# Substitutions in a nanobody against dUTP diphosphatase

The target was dUTP diphosphatase from Clostridium perfringens.

Target sequence: MLRKEIIGKMVEDQWQITKALWDNKGIRRGNVAKDRLGLLVKLGELANEVNSWKYWKKGKFTDKDKAAEKLGECIAFALVLIKENNRFNVVKLDSRVVEIAYKITEAEKRCKSKDRAFLDGQEVAMLLDGIYYLTINELYNTAIIKIFEIGFLLDLSFESIVKAYYKEREKMLEKLNEVGKGYK

Starting nanobody, numbered sequentially along the chain: QVQLVESGGGLVQAGASLRLSCAASGSISDYIILDMGWYRQAPGKQRELVAAINSVSGTTNYADSVKGRFTISRDRAKNMVYLQMNSLKPEDTAVYYCNFLLLSDEDFENSWGQGTQVTVSS

Predicted starting complex, target first:
């Protein structure tokens, strides 16, 4: 599959998952301001996992599996916000989806060309700060590109980041179904 | 490696019903299943989509020629997909293939079953 097709699929898949969640919870419609706050909260959780910026802390360690899970949660909210901010038609490739896929590919190339022994805490801090700014200013297309860039700095491939997103979605839906099935 | 095995094909009269099943086996734990579907190929024709289901959301999509007659469903826990085929017509005669879209850490893959013959006599 082409990356533009994968990004387009993710936008649509997340929208269907979100509508299913709303139906399960009796929610009639989304709320952009609350969804934006959701992304801001998840960015903070990601920052706690990618903790090299905590200059006061000794023995810092990034658990890549936990960081990937938080990336998946950030991506979920970013995809919802992209859909809410603009209508996408998955049958017709939106120029924004094409641009997002292109810029993600360029970001991966940049990050892979760097010779690094470890994740620089200043780079992480600046990147996360930029994502907060983009989110607050409703620039969600650029925000999701930068969220992927954090994954590339952690030496995750595009495919690994997308897999982490879908794995997190499956876990969320499994927990929802367990509550609905009841406990004996 | 993921292997898909179809079952439930056969020879039936027009107006009858069949239920196709497809089970995934092998290294399935290394993958996320994104989509599941049924395709068919009649002799001398191109393979065509019959029905698809998004494994995560459960959203379905059907070819116009089977809407209202066929129903796709899945069992996520068992990695299975089903096709309930009602009101079968001679035009439904084809080899039916199961397809999963799989995602690993390295690639997106389409996995195909070997196919099961469905023959509908008039």
């Amino acid at each position: 599959m082409l990356r533009k097709e994968i990004i387009g699929k993710m936008v649509e898949d997340q929208w269907q998952i979100t509508k299913a969640l709303w139906d399960n919870k009796g929610i009639r419609r989304g709320n952009v301001a609350k969804d934006r706050l959701g992304l801001l909260v998840k960015l903070g959780e990601l920052a706690n996992e990618v903790n090299s910026w905590k200059y006061w802390k000794k023995g810092k360690f990034t658990d890549k599996d936990k960081a990937a899970e938080k990336l998946g949660e950030c991506i979920a909210f970013a995809l919802v916000l992209i859909k809410e901010n603009n209508r996408f038609n998955v049958v017709k490739l939106d120029s924004r989806v094409v641009e997002i896929a292109y810029k993600i590919t360029e970001a991966e190339k940049r990050c892979k060309s760097k010779d690094r022994a470890f994740l620089d805490g200043q780079e992480v801090a600046m990147l996360l700060d930029g994502i907060y700014y983009l989110t607050i200013n409703e620039l969600y297309n650029t925000a999701i590109i930068k969220i992927f860039e954090i994954g590339f700095l952690l030496d995750l491939s595009f495919e690994s980041i997308v897999k982490a997103y879908y794995k997190e979605r499956e876990k969320m839906l499994e927990k929802l179904n367990e509550v609905g099935k009841g406990y004996k | 490696q993921v292997q898909l095995v179809e079952s439930g094909g056969g020879l039936v009269q027009a107006g009858a019903s069949l239920r196709l099943s497809c089970a995934a086996s092998g290294s399935i734990s290394d993958y996320i299943i994104l989509d599941m579907g049924w395709y068919r190929q009649a002799p001398g024709k191109q393979r065509e989509l019959v029905a698809a289901i998004n494994s995560v959301s459960g959203t379905t999509n059907y070819a116009d020629s089977v809407k209202g007659r066929f129903t796709i469903s899945r069992d996520r826990a068992k990695n299975m997909v089903y096709l309930q085929m009602n009101s079968l017509k001679p035009e439904d005669t084809a080899v039916y293939y199961c397809n999963f879209l799989l995602l690993s850490d390295e690639d997106f893959e389409n996995s195909w079953g070997q196919g099961t013959q469905v023959t509908v006599s008039s």

Every structure and every effect on binding described here was computed, not measured.

## CDR2 and CDR1 near the target's Lys9 and Ile17

The first mutant had glycine in place of the binder's Ser57, in CDR2, and was predicted to bind less tightly than the starting design, which remained the incumbent. Serine had only grazed the target's Gln16 and Ile17, and glycine made no consistent contact. Elsewhere, the binder's Val56 reached the target's Leu173, while the binder's Ile32 left the target's Lys167. Glycine's flexibility may have loosened the loop.

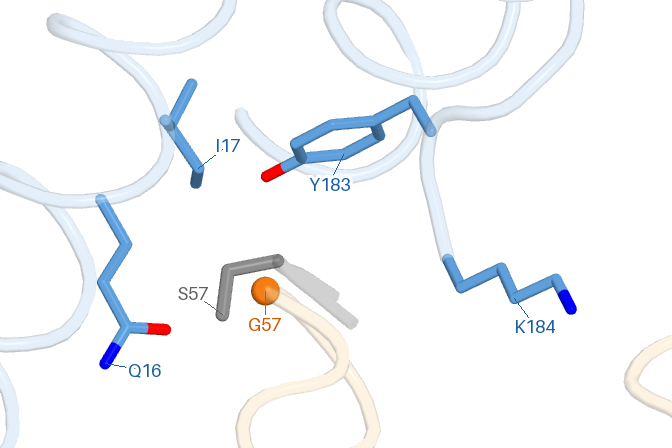
Glycine in place of Ser57 near the target's Gln16 and Ile17, with the old side chain gray, the new one orange and target residues blue. Each close-up shows one of several predicted models, with close polar atoms joined by dashes; the text counts only contacts that most of the models share.

The binder with glycine in place of Asp35, in CDR1, was expected to bind far less avidly than the incumbent. Aspartate had formed a salt bridge with the target's Lys9, and the mutant could not be placed on the target with confidence. Losing that charge pair was a likely cause, although a more flexible backbone could have contributed.

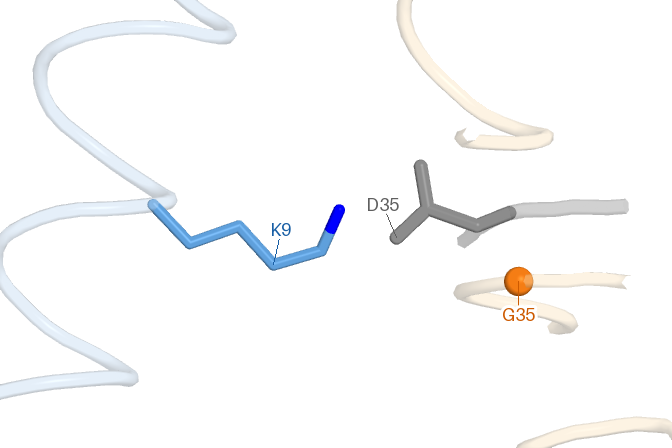
Glycine in place of Asp35, with the target's Lys9.

## The surface around the target's Lys163

Isoleucine in place of Asp105, in CDR3, was a large predicted loss for binding. Aspartate had made backbone hydrogen bonds with the target's Ser157 and Ser160 and a salt bridge with its Lys163. The mutant had no reliable bound arrangement, suggesting that this polar site tolerated a wholly hydrophobic side chain poorly.

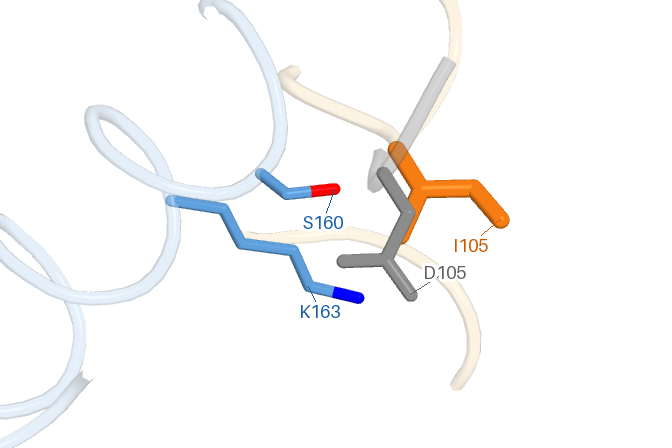
Isoleucine in place of Asp105, with the target's Ser160 and Lys163.

For isoleucine in place of Leu103, also in CDR3, computed binding held about steady. Both residues rested against the target's Val162 and Lys163, whose long hydrocarbon stem can serve as a nonpolar surface. The two isomers apparently filled the space equally well, and the incumbent kept its leucine.

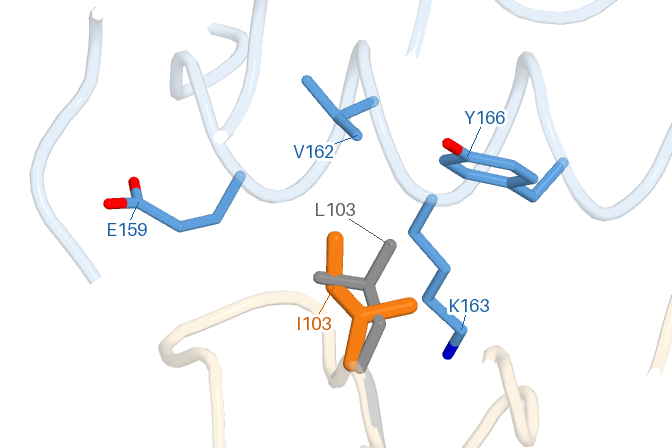
Isoleucine in place of Leu103, with the target's Glu159, Val162, Lys163 and Tyr166.

Relative to the incumbent, threonine in place of Ile32, in CDR1, made the modelled interaction much weaker. Isoleucine had lain against the target's Lys163, Lys167 and Glu170, whereas the mutant found no dependable position. Although those target residues have charged tips, the binder probably relied on their nonpolar stems, which would suit a hydroxyl group poorly.

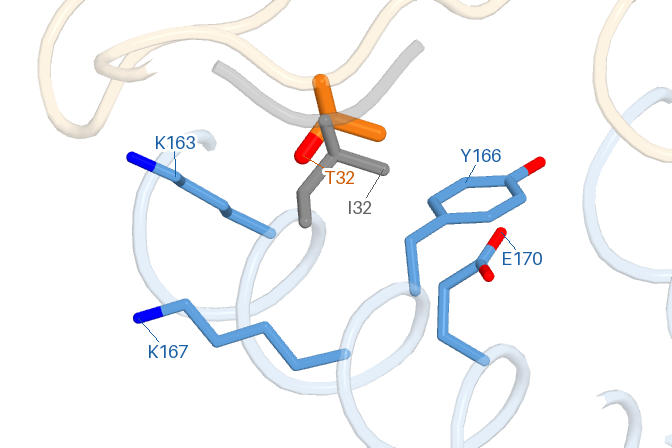
Threonine in place of Ile32, with the target's Lys163, Tyr166, Lys167 and Glu170.

With glutamate in place of Asp105, the binder was predicted to hold the target less tightly. The salt bridge to the target's Lys163 and the backbone hydrogen bond to its Ser157 survived, but the bond to Ser160 disappeared. Charge alone therefore seemed insufficient: the extra methylene probably disturbed the local geometry.

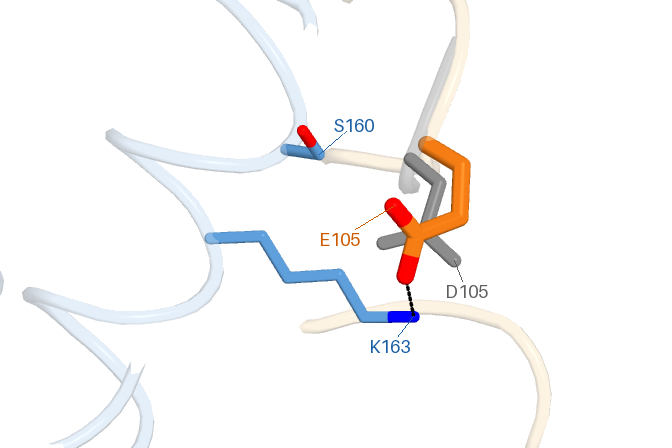
Glutamate in place of Asp105, with the target's Ser160 and Lys163.

The mutant with tyrosine in place of Ile33, in CDR1, was expected to bind less avidly than the incumbent. Isoleucine had brushed the target's Glu170, while tyrosine found no lasting partner. The neighboring binder residue, Ile32, also lost its packing against Glu170, so the bulky ring may have acted indirectly by shifting the loop.

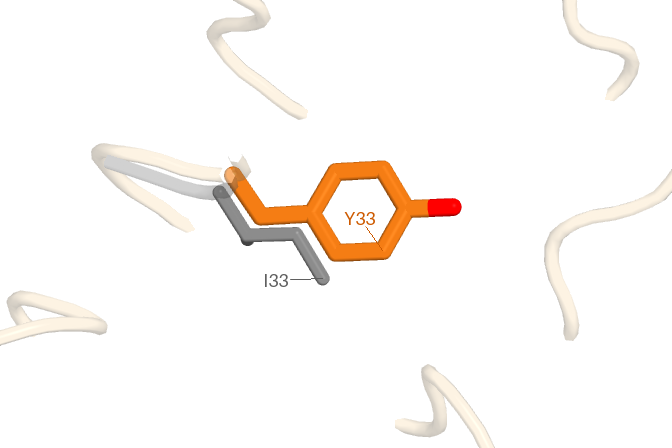
Tyrosine in place of Ile33, with no target residue close enough to be drawn.

Phenylalanine in place of Leu103 came out as a severe loss for predicted binding. Leucine had nestled against the target's Val162 and Lys163, but with phenylalanine no credible complex emerged. Since isoleucine had been tolerated, the site appeared to select for size and shape as well as hydrophobicity, and the rigid ring was probably too large.

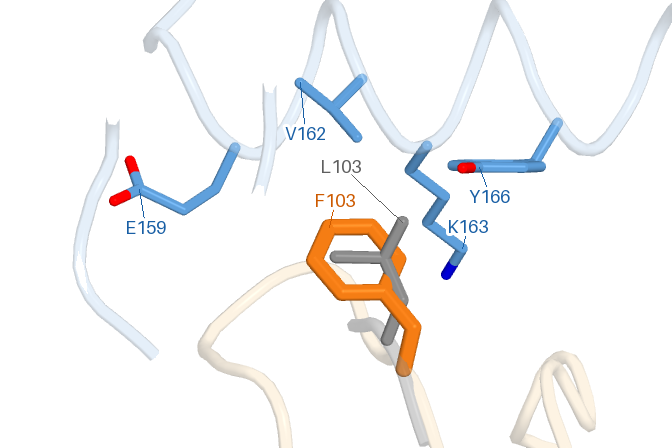
Phenylalanine in place of Leu103, with the target's Glu159, Val162, Lys163 and Tyr166.

## CDR3 and CDR1 along the helix from Glu159 to Glu170

For serine in place of Asp107, in CDR3, predicted binding was higher, and this mutant became the incumbent. Both residues made only glancing contact with the target's Glu159. Elsewhere, the binder's Ile32 exchanged the target's Glu170 for Tyr166 as a packing partner. Removing a negative charge near a glutamate may have eased repulsion, which can matter even without close contact.

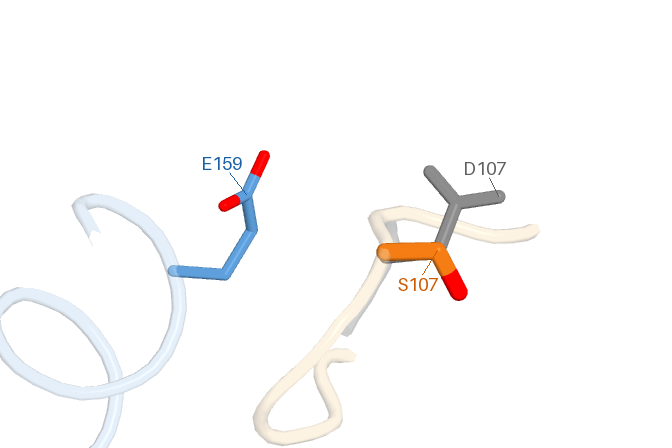
Serine in place of Asp107, with the target's Glu159.

Relative to the new incumbent, methionine in place of Asp30, in CDR1, left the computed interaction about as strong, and it was not retained. Both residues made a backbone hydrogen bond with the target's Lys163. Such a bond need not depend on the side chain, which probably explains why two very different residues behaved alike.

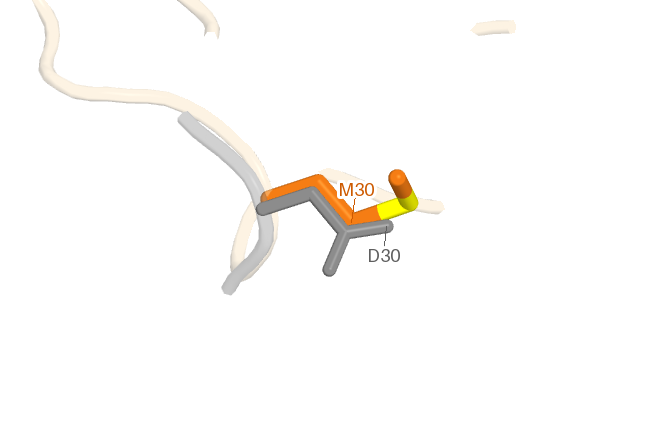
Methionine in place of Asp30, with no target residue close enough to be drawn.

Given valine in place of Ile32, the binder was predicted to bind more tightly, and this mutant, still carrying Ser107, took over as the incumbent. Valine stayed against the target's Lys163 and Lys167 but gave up Tyr166. Meanwhile, the binder's Ser57 settled against the target's Gln16, its Asp105 gained a hydrogen bond to the target's Ser160, and its Phe108 reached the target's Met1. The smaller side chain may have let the whole nanobody seat better. Valine and threonine are nearly the same shape, so their opposite outcomes pointed to polarity as threonine's problem.

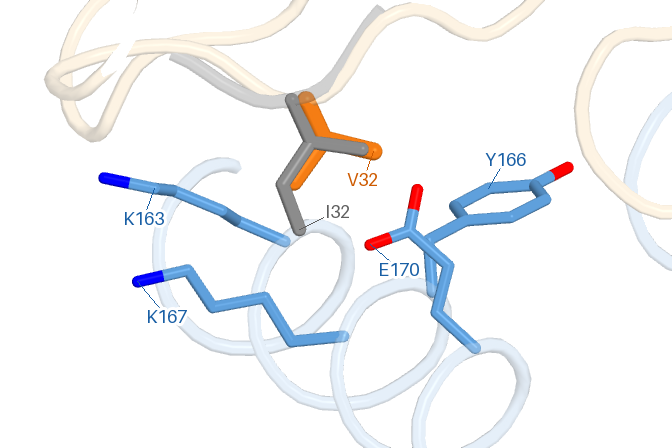
Valine in place of Ile32, with the target's Lys163, Tyr166, Lys167 and Glu170.

## CDR2 between the target's helices

The binder with aspartate in place of Asn54 was expected to bind much less avidly than the incumbent. Asparagine had hydrogen-bonded to the target's Asp13, whereas aspartate brought a like charge close to it while forming a salt bridge with the target's Arg169.

The surrounding contacts shifted too. The binder's Val56 moved from the target's Ile17 to Leu173, the binder's Ser57 traded packing for a hydrogen bond with the target's Gln16, and the binder's Thr59 also bonded to Gln16. The binder's Phe108 left the target's Met1. Repulsion and lost packing apparently outweighed all the new polar contacts.

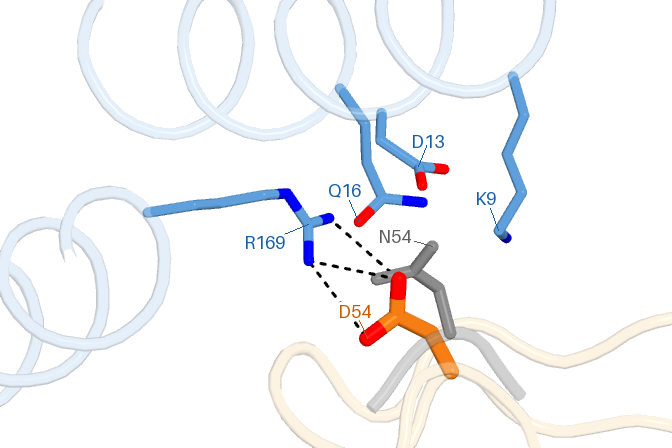
Aspartate in place of Asn54, with the target's Lys9, Asp13, Gln16 and Arg169.

Alanine in place of Val56 was a loss for modelled binding. In the incumbent, valine fitted against the target's Ile17, Arg169 and Glu170, spanning two helices. Alanine merely skimmed Ile17 and Leu173, so a lone methyl group seemed too small to fill the space.

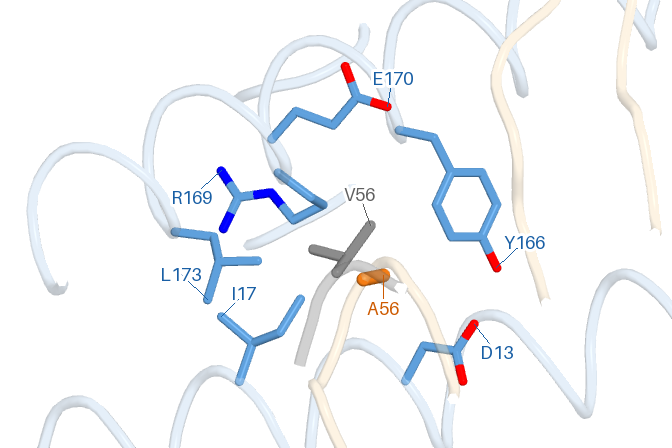
Alanine in place of Val56, with the target's Ile17, Arg169, Glu170 and Leu173.

## CDR3 beside the target's Ser160 and Lys163

For threonine in place of Asp105, predicted binding was lower. Threonine kept the backbone hydrogen bond with the target's Ser157 but lost both the hydrogen bond to Ser160 and the salt bridge to Lys163. The setback was milder than isoleucine's had been on the starting design, perhaps because a small polar residue still suited these surroundings.

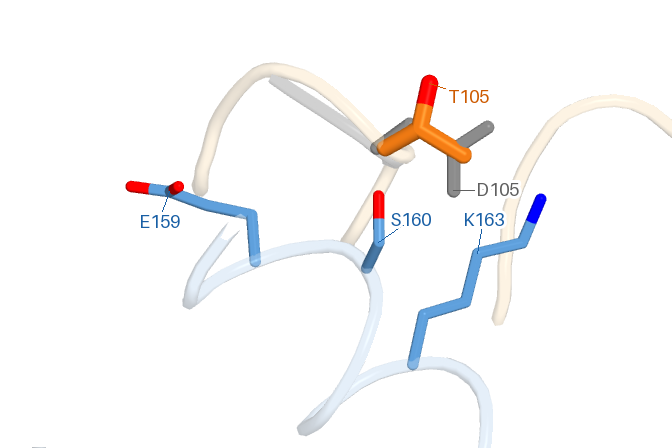
Threonine in place of Asp105, with the target's Glu159, Ser160 and Lys163.

Relative to the incumbent, asparagine in place of Ser104 made the predicted interaction neither clearly stronger nor weaker, and serine stayed. Each residue only lightly touched the target's Glu159 and Lys163, so exchanging one neutral polar group for another presumably changed little.

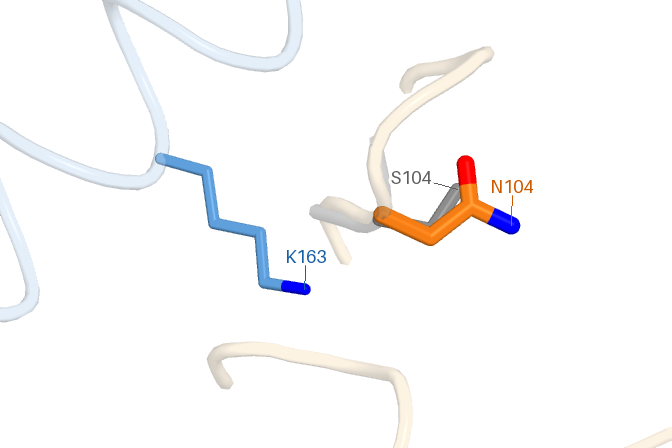
Asparagine in place of Ser104, with the target's Lys163.

With lysine in place of Leu103, the binder was predicted to bind far less tightly. Where leucine had leaned on the target's Val162 and Lys163, the mutant gave no trustworthy complex. Lysine would have put a positive charge against a nonpolar patch and beside another lysine, probably an unfavorable combination.

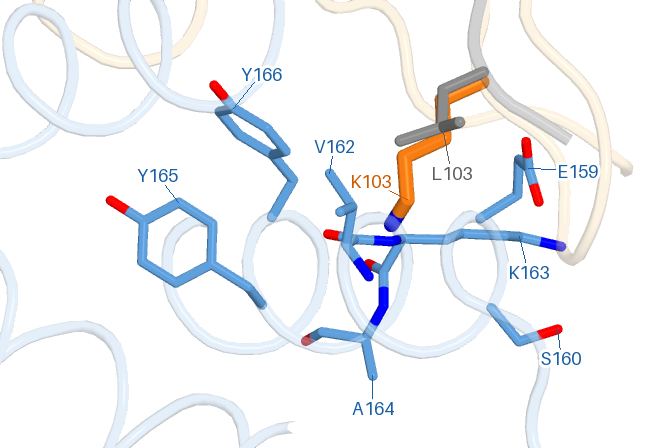
Lysine in place of Leu103, laid onto the incumbent's pose, with target residues including Glu159, Val162, Lys163 and Tyr166.

## What the predictions favored at this interface

The best design carried serine in place of Asp107 and valine in place of Ile32. It was predicted to bind better than the starting nanobody, with moderate confidence in the modelled interface.

Final sequence: QVQLVESGGGLVQAGASLRLSCAASGSISDYVILDMGWYRQAPGKQRELVAAINSVSGTTNYADSVKGRFTISRDRAKNMVYLQMNSLKPEDTAVYYCNFLLLSDESFENSWGQGTQVTVSS

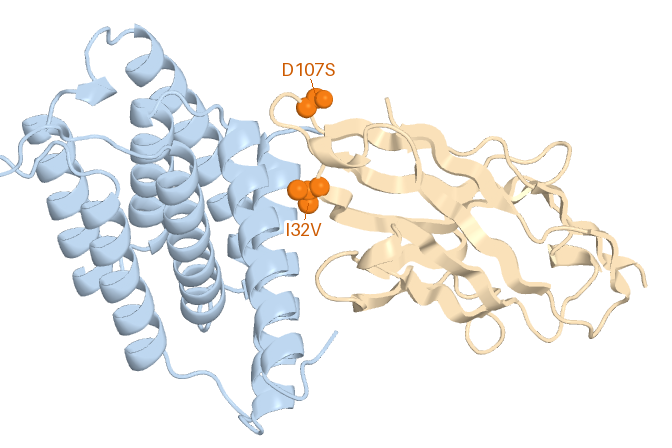
The whole final complex, with the target pale blue, the binder pale orange and the side chains at substituted positions 32 and 107 as orange spheres.

The predictions favored three polar anchors on the binder: Asp35 for the target's Lys9, a neutral Asn54 for its Asp13, and the short acidic Asp105 for its Ser157, Ser160 and Lys163. They also favored compact aliphatic side chains: valine at binder position 32, valine over alanine at 56, and leucine or isoleucine at 103. The binder's Leu34, Leu101 and Phe108 supplied further packing but were never varied, while positions 30 and 104 each tolerated the one substitution tried.

The predictions disfavored acidic binder residues at 54 and 107, near the target's Asp13 and Glu159. They also argued against a hydroxyl at binder position 32, tyrosine at 33, glycine at 35 or 57, and an aromatic ring or positive charge at 103.